The target is the crossover junction endodeoxyribonuclease RusA, and the binder is a nanobody, a single antibody domain that reaches its target mainly through three CDR loops.

Target sequence: MSMVYFFVPGKVQGKARPRFSSRSGTVYTPGKTKSYERQIAEAYEAQHGPCFEGAVMVVIEAVFPIPKSWPRAKKAEALAGKLPPGKPDIDNILKVVLDGLNGIAYEDDKQVVLTQCKKVYADTTRPAGLYVHVIHLDSPHE
Starting binder sequence: QVQLVESGGGLVQAEGSLRLSCLVSGDTGITIELGWYRQAPGKQREFVARILLDLFIGYADSVRGRFTISKDNSKKTLYLQMGSLQPEDTAVYYCRLVSWGDYWGQGTQVTVSS

Structure prediction before any mutation:
């Protein structure tokens, strides 16, 4: 299998910044981020995705719900791509996906040589959530 | 339903040229990869050229500088311009699309005579 496609339902989350616990004296990642990374890994594994050797490409579509309370004109702007989705930031979305797949879709995220991450509002054709392709590249880098 | 139909294969003399075409039909959704692969008799299918995310063009080392991949979105057609053909380029050439799924064409035979 050279490609795995999966969906993570629910609100798109980003990587939370590591925090220092003054009580334990350690650096930790907040539990919310850890749980979302597990959801990503589980969604990949549910597709029977392999751990790829060599170069990998990851393509991410973060699909945000359009609030029902918005005026018709604002909903139209969102669908037309004229209104950017809010938090989480795109770099945090990319980071949580790559970290969630680390040791799962590849042994080390250095194997990820090409990526695309997009934030869009949901239209009527599919539910809001996180859509991910993991693609094994058959050749060395380009 | 997605279909890929290759054409343009045939017999050509060494140092000759051919242009392969791949007509892409159906609702393809997001286009992650559109590319060419080949399989010579008794060998595994190998990468030739591809366009990733409609932006990043890559070639196998064996064809770099001799082959050119391109596409025409208005005609929904992927091309492979093959120049300076050698007998080692003899193979069945396959068009590939990676989108919602992983799709392959039927292949077109290219034979390069010495």
């Amino acid at each position: 299998m050279s490609m795995v496609y999966f969906f993570v339902p629910g609100k798109v989350q980003g990587k939370a910044r590591p925090r220092f616990s003054s009580r334990s004296g350690t650096v930790y990642t907040p539990g919310k981020t850890k749980s979302y990374e597990r959801q990503i890994a589980e969604a990949y594994e549910a597709q029977h995705g392999p751990c790829f050797e060599g170069a990998v490409m990851v393509v991410i579509e973060a699909v945000f719900p359009i609030p029902k309370s918005w005026p018709r004109a604002k909903k139209a702007e969102a669908l037309a791509g004229k209104l950017p989705p809010g938090k989480p930031d795109i770099d945090n979305i990319l980071k949580v996906v790559l970290d969630g797949l680390n040791g799962i879709a590849y042994e080390d995220d250095k194997q990820v040589v090409l990526t695309q991450c997009k934030k869009v509002y949901a239209d009527t054709t599919r539910p809001a959530g996180l859509y991910v392709h993991v693609i094994h590249l058959d050749s060395p880098h380009e | 339903q997605v279909q890929l139909v290759e054409s343009g294969g045939g017999l050509v003399q060494a140092e000759g040229s051919l242009r392969l075409s791949c007509l892409v039909s159906g609702d393809t959704g997001i286009t992650i990869e559109l590319g060419w692969y080949r399989q010579a008799p008794g060998k595994q299918r190998e990468f030739v050229a591809r366009i990733l995310l409609d932006l990043f063009i890559g070639y196998a080392d064996s064809v770099r500088g001799r082959f050119t991949i391109s596409k025409d979105n208005s005609k929904k057609t992927l091309y492979l311009q093959m120049g300076s053909l050698q007998p080692e380029d003899t193979a069945v050439y396959y068009c590939r699309l990676v989108s919602w799924g992983d799709y392959w064409g039927q292949g077109t035979q290219v034979t390069v005579s010495s």

Everything I'll say about structure or binding was computed, not measured: the poses came from a structure prediction model, and its scoring of the interface decided how each swap fared. Residues are numbered straight along each chain.

Round one was a single swap in the binder's CDR3 loop, W100P, which replaced a large aromatic side chain with a small, rigid ring that isn't aromatic. The complex between RusA and the W100P variant was predicted to be weaker than the one with the template, which at this stage was the starting design. Neither version gave a pose the model trusted, so there were no dependable contacts at position 100 before or after. Losing a broad aromatic surface may have hurt, but that is an inference from chemistry alone. The template stayed as it was, with W100 in place.

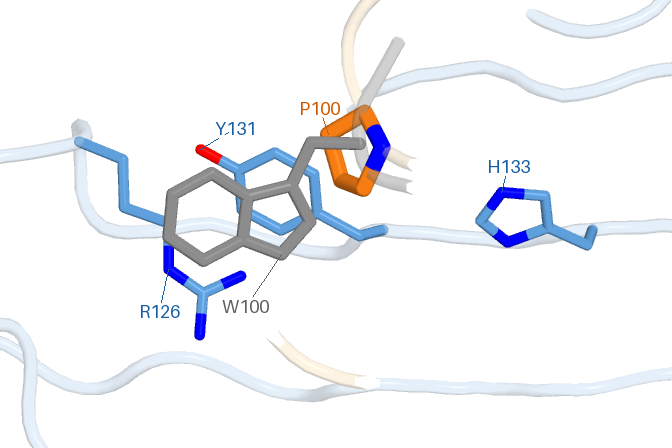
W100P in the binder, old side chain gray and new one orange, with the old binder laid onto the new pose and the target's R126, Y131 and H133 in blue. Dashes in these pictures mark polar contacts in a single prediction; the description keeps to bonds found in a majority of the models.

Round two made three swaps at once: R50P + L53F + G101L. The first two sit in CDR2, where a long, positively charged side chain became proline and a leucine became a bulkier aromatic. The third, in CDR3, gave a bare glycine a greasy side chain. With R50P + L53F + G101L in place, the binder was expected to hold the target less strongly than the template did. Again, none of the three positions had a reliable contact in either version, so the model offered no structural reason, and with three changes made together we can't say which one did the harm. All three were dropped.

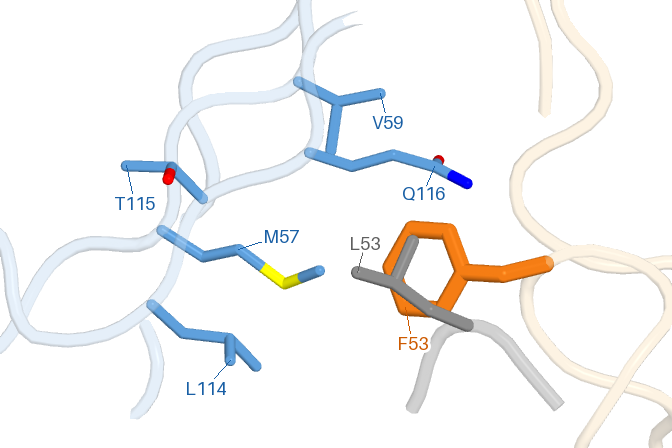
L53F in the binder's CDR2, shown with the target's M57, V59, L114, T115 and Q116.

Round three went to CDR1 with E33L, trading a negatively charged side chain for a greasy one of moderate size. In the binder, E33L was predicted to strengthen binding to the target. Before the swap, E33 had no contact we could trust. Afterwards L33 lay against M1 of the target, and the likely reason is simple: leucine is at home beside methionine's oily side chain, while a charged glutamate is not. E33L was carried forward, so from here the template had L33.

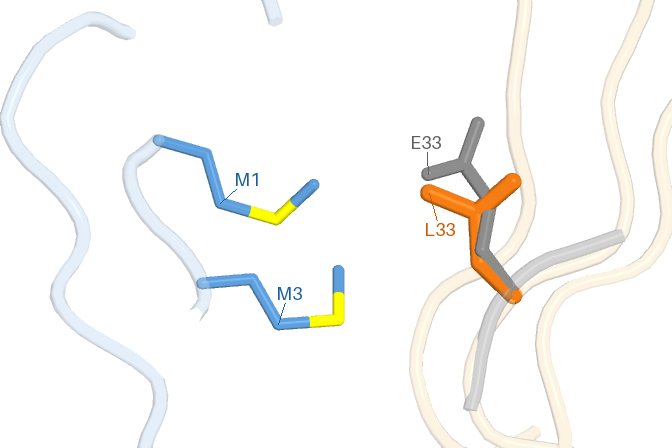
E33L in the binder's CDR1, with the old binder laid onto the new pose and the target's M1 and M3 drawn.

Round four touched all three CDRs: G29W + L52I + W100D. A glycine in CDR1 became the largest side chain there is, a leucine in CDR2 became its branched isomer, and the CDR3 tryptophan became a small acid. The complex between RusA and the G29W + L52I + W100D variant was predicted to be weaker than the template's. In the template, G29 only grazed the target's E61 and R126, L52 rested on M1 and I135, and W100 did the most, covering R126 and Y131 while its backbone hydrogen-bonded to Y5. In the variant, none of those contacts could be placed with confidence. Aspartate can't replace tryptophan's large aromatic face, which may be part of the story, but the three swaps were never separated. The template kept G29, L52 and W100.

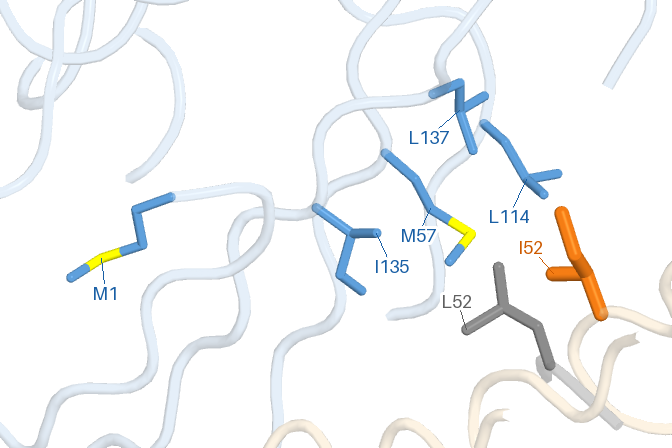
L52I in the binder's CDR2, with the target's M1, M57, L114, I135 and L137.

Round five returned to position 29 in CDR1 with G29H alone, putting a mid-sized polar ring where there had been no side chain. With G29H, the binder was expected to hold the target about as strongly as before. The faint touch on E61 and R126 disappeared, and H29 made no steady contact of its own. Meanwhile the whole pose shifted. L53 picked up L114 and Q116, while I30 let go of V59 and K118, and L52 let go of M1. The gains and losses may roughly have cancelled. With no advantage predicted, the histidine was not kept.

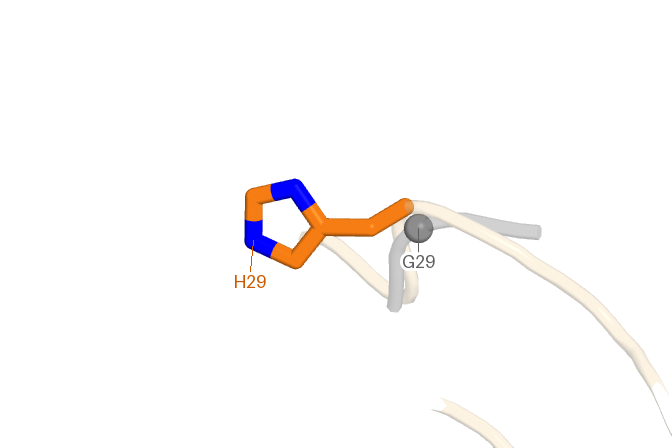
G29H in the binder's CDR1, with the old binder laid onto the new pose and no target residue close enough to be drawn.

Round six revisited position 33 in CDR1 with L33Y, exchanging the leucine for a larger aromatic side chain that carries a hydroxyl. L33Y in the binder was predicted to leave binding to the target much as it was. L33 had touched only M1, whereas Y33 reached M1, M3 and E142. That is a useful lesson in itself: the extra size bought more neighbors, yet no predicted gain. The contacts don't tell us why. The template held on to L33.

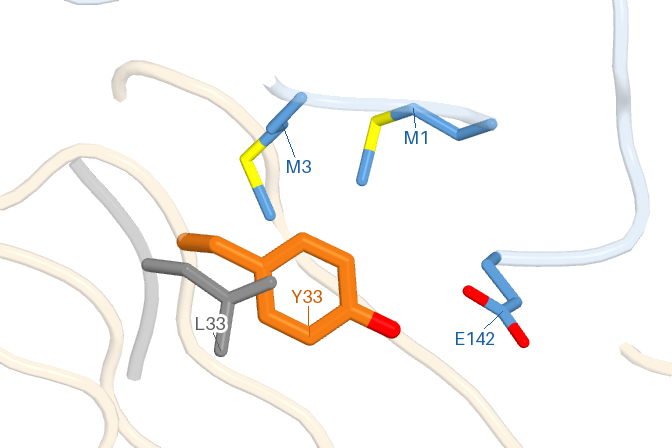
L33Y in the binder's CDR1, with the target's M1, M3 and E142.

Round seven tested L52W by itself, placing a very large aromatic side chain in the middle of CDR2. The complex between RusA and the L52W variant was predicted to be weaker than the template's. L52 had been resting on M1 and I135, two greasy target residues. With tryptophan there, the model no longer settled on a pose it trusted. W52 is greasy too, so the likelier problem is its bulk, too much for the space leucine had filled. L52 stayed.

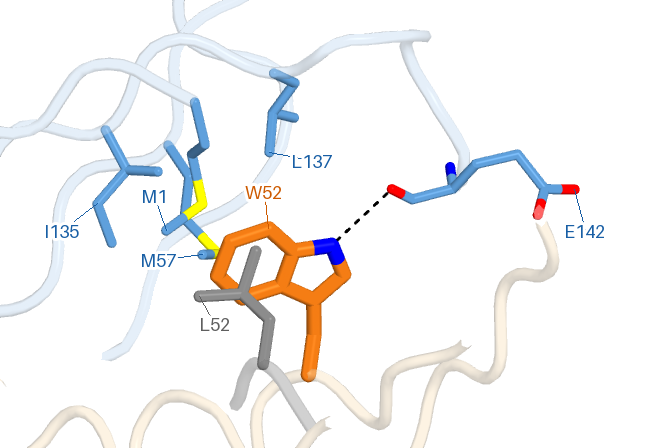
L52W in the binder's CDR2, with the target's M1, M57, I135, L137 and E142.

Round eight combined I30W + W100F + G101V. In CDR1 an isoleucine grew into a tryptophan. In CDR3 the tryptophan shrank to a phenylalanine, still aromatic, and the glycine beside it gained a branched, greasy side chain. With I30W + W100F + G101V, the binder was expected to hold the target less strongly. In the template, I30 lay over V59, E61 and K118; W100 covered R126 and Y131, with its backbone bonded to Y5; and G101 just brushed Y5. The variant had no trustworthy pose in which to look for replacements. Crowding from the larger side chains at 30 and 101 is one possible cause, but the round can't assign blame. None of the three was adopted.

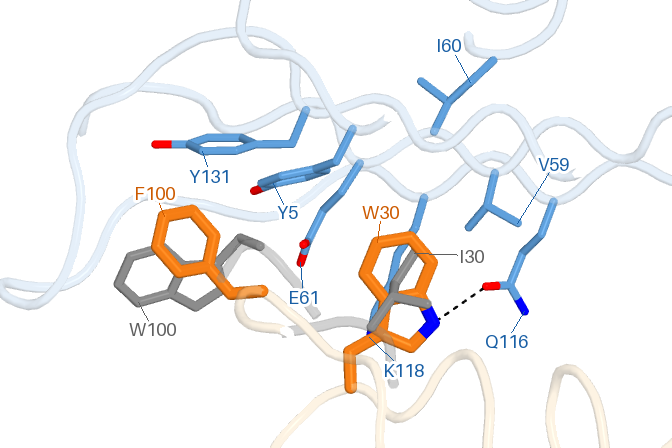
I30W and W100F in the binder, with the target's Y5, V59, I60, E61, Q116, K118 and Y131.

Round nine isolated position 101 in CDR3 with G101Y, a big aromatic side chain in place of none. In the binder, G101Y was predicted to weaken binding to the target. G101 had made only slight contact with the target's Y5, and one might have hoped for two tyrosines stacking. Instead the confident pose was lost. A side chain of that size probably didn't fit where the loop ran close to the target. Glycine remained at 101.

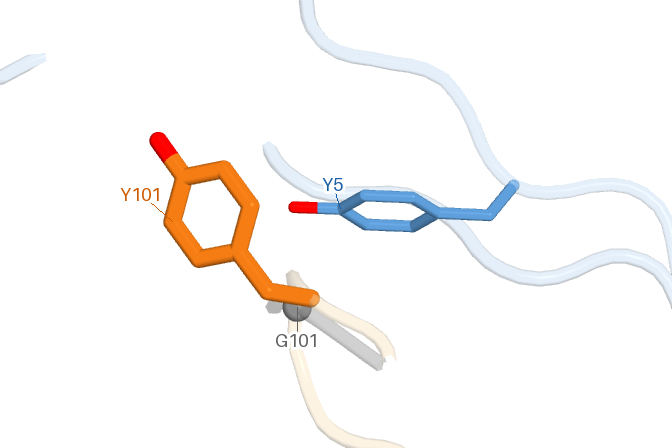
G101Y in the binder's CDR3, with the variant laid onto the earlier design's pose and the target's Y5 drawn.

Round ten was the gentlest change so far: I32V in CDR1, which trims a single carbon from a greasy, branched side chain. The complex between RusA and the I32V variant was predicted to be tighter than the template's. Yet the contact list got shorter. I32 had touched M3, V59, H133 and I135, while V32 kept only V59 and H133. The contacts therefore don't explain the gain, though a slightly smaller side chain may have sat more comfortably. I32V was carried forward, and the template now had V32 next to L33.

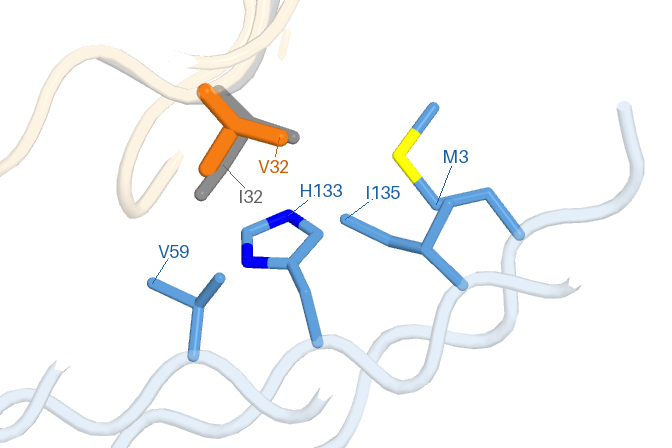
I32V in the binder's CDR1, with the target's M3, V59, H133 and I135.

Round eleven put a long, positively charged side chain near the end of CDR2 with G58K. With G58K, the binder was expected to hold the target less strongly. G58 had made no steady contact, and K58 did find one, against the target's E142, where opposite charges should attract. But L52 lost its hold on I135 in the same model. The new charged contact perhaps didn't pay for the greasy one that went missing. The template kept its glycine.

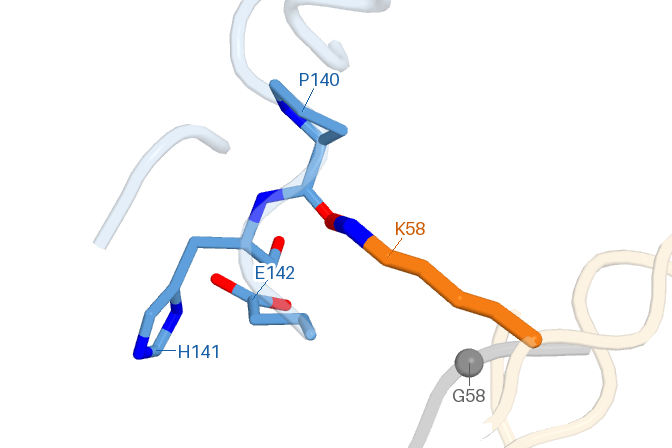
G58K in the binder's CDR2, with the target's P140, H141 and E142.

Round twelve came back to position 29 in CDR1 with G29N, a small polar side chain. G29N in the binder was predicted to weaken binding to the target, and by a large margin. The light touch on E61 and R126 went, along with any confident pose. It's tempting to blame the added side chain, but histidine is larger and was predicted to be harmless here, so size alone can't be the answer. The contacts leave this one unexplained. G29 stayed.

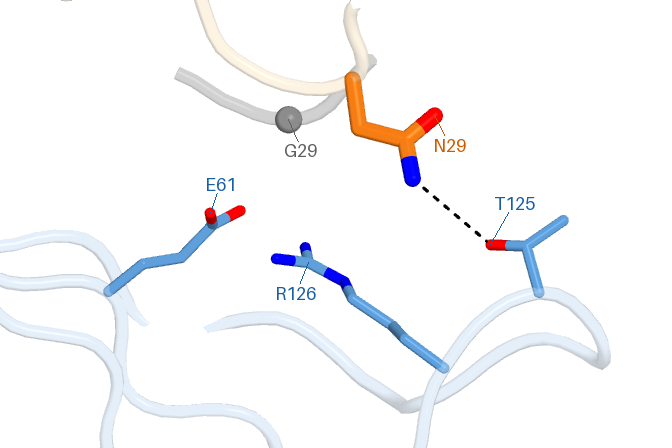
G29N in the binder's CDR1, with the target's E61, T125 and R126.

Round thirteen was D27E + F56I + W100E. In CDR1 one acid became a slightly longer one, in CDR2 an aromatic became a branched greasy residue, and in CDR3 the tryptophan became an acid. The complex between RusA and the D27E + F56I + W100E variant was predicted to be weaker than the template's. One change looked helpful: D27 had sat close to the target's D123, like charge near like charge, and E27 no longer did. F56 traded M57 for I56's contact with L114. At position 100, though, the glutamate kept only a contact with Y5, losing the backbone hydrogen bond and the cover over R126 and Y131. The pose shifted as well: V32 gained I135, L53 gained Q116 and D102 gained M3, but I30 lost its backbone bond to E61 and its contacts with E61 and K118. The losses at 100 and 30 may have outweighed the rest, though the swaps came as a set. All three were set aside.

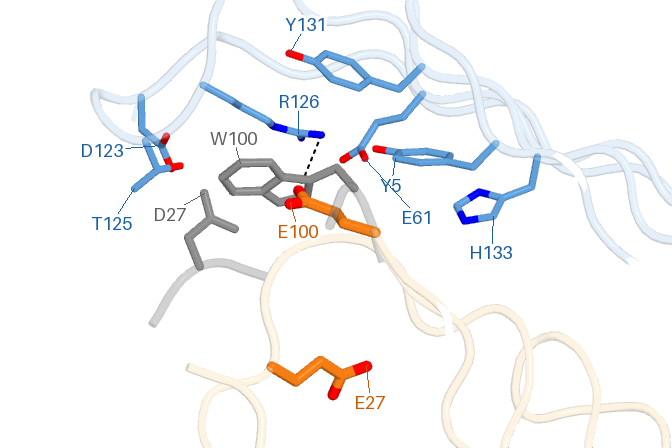
W100E and D27E in the binder, with the target's Y5, E61, D123, T125, R126, Y131 and H133.

Round fourteen was L34M + F56T + V98I. L34M in CDR1 swapped one greasy side chain for a more flexible one, F56T in CDR2 replaced an aromatic with a small polar residue, and V98I in CDR3 added one carbon. With L34M + F56T + V98I, the binder was expected to hold the target far more strongly. Position 34 made no steady contact before or after, and T56 gave up F56's contact with M57. I98 moved from H133 to M3, a greasy partner that suits it. Elsewhere, V32 gained I135, and the side chain of R50 turned from E142 to H141 and hydrogen-bonded to the backbone of P140, while L52 lost M1. The better-placed arginine may have helped, but no round separated the three swaps, so they share the credit. All three were carried forward.

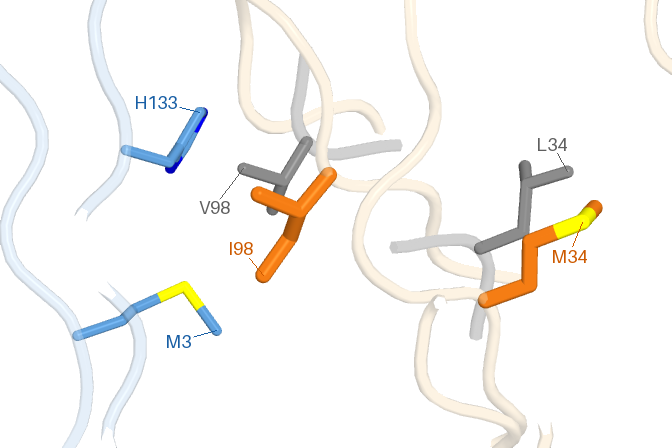
V98I and L34M in the binder, with the target's M3 and H133.

Round fifteen tried V32H in CDR1, a polar ring in place of a compact greasy side chain. In the binder, V32H was predicted to weaken binding to the target, again by a large margin. In the template, V32 had been nestled against M3, H133 and I135. With histidine there, no confident pose remained. A polar side chain probably sat poorly among M3 and I135. V32 stayed, and the template stood as round fourteen had left it.

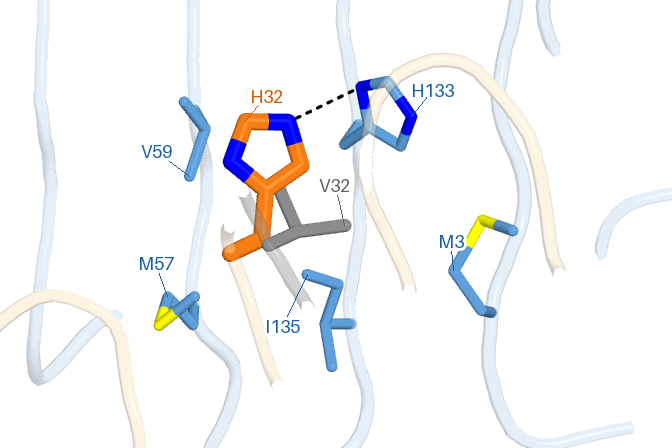
V32H in the binder's CDR1, with the target's M3, M57, V59, H133 and I135.

That left the round-fourteen design as the overall best, predicted to bind far more strongly than the starting one. It carried five swaps: I32V, E33L, L34M, F56T and V98I.

Final binder sequence: QVQLVESGGGLVQAEGSLRLSCLVSGDTGITVLMGWYRQAPGKQREFVARILLDLTIGYADSVRGRFTISKDNSKKTLYLQMGSLQPEDTAVYYCRLISWGDYWGQGTQVTVSS

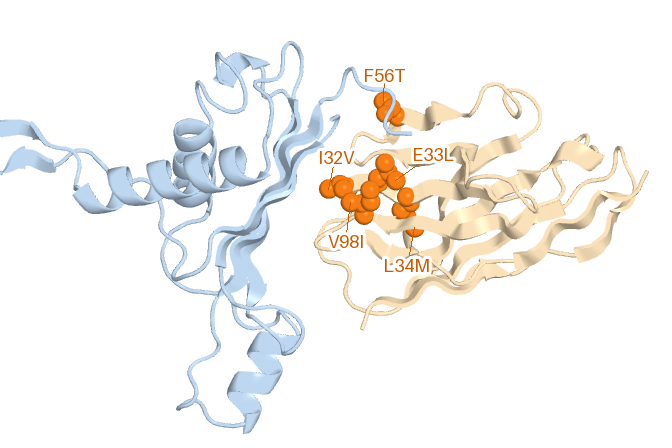
The whole final complex, with the target in pale blue, the binder in pale orange and the side chains that differ from the start as orange spheres.

So what does this face of RusA want from a binder? The predictions favor compact, greasy side chains at the center. V32 sat against M3, H133 and I135, L52 against M57, I135 and H141, L53 against M57, V59 and Q116, and I98 against M3. At 32, valine was favored over isoleucine and strongly over histidine. At 52, tryptophan alone was unfavorable, and isoleucine was tested only in company. At 33, losing the acid was favored, with leucine and tyrosine rated about equal.

Around that center, I30 covered V59, E61 and K118 and added a backbone hydrogen bond to E61. R50 reached the backbone of P140 and lay against H141, so a long, positively charged side chain looks worth keeping there, though proline was tried only alongside other swaps. Y37 and F47, from the framework, both rested on E142.

In CDR3, the predictions favor keeping W100, which lay over T125 and R126 while its backbone bonded to Y5. Every replacement went with a weaker prediction, but only proline was tested alone, and without a trusted pose. Next door, the backbone of S99 bonded to H133. G101 seems best left bare: tyrosine alone was unfavorable, and leucine and valine fared no better in their groups.

As for what to avoid, the predictions warn against bulk at 52 and 101, a polar ring at 32, and asparagine at 29, even though histidine was tolerated there. A lysine at 58 wasn't worth its contact with E142. One flaw remains in the final model: D27 still sits near D123, like charge facing like. Its only replacement, glutamate, came with two other swaps, so that position is still an open question.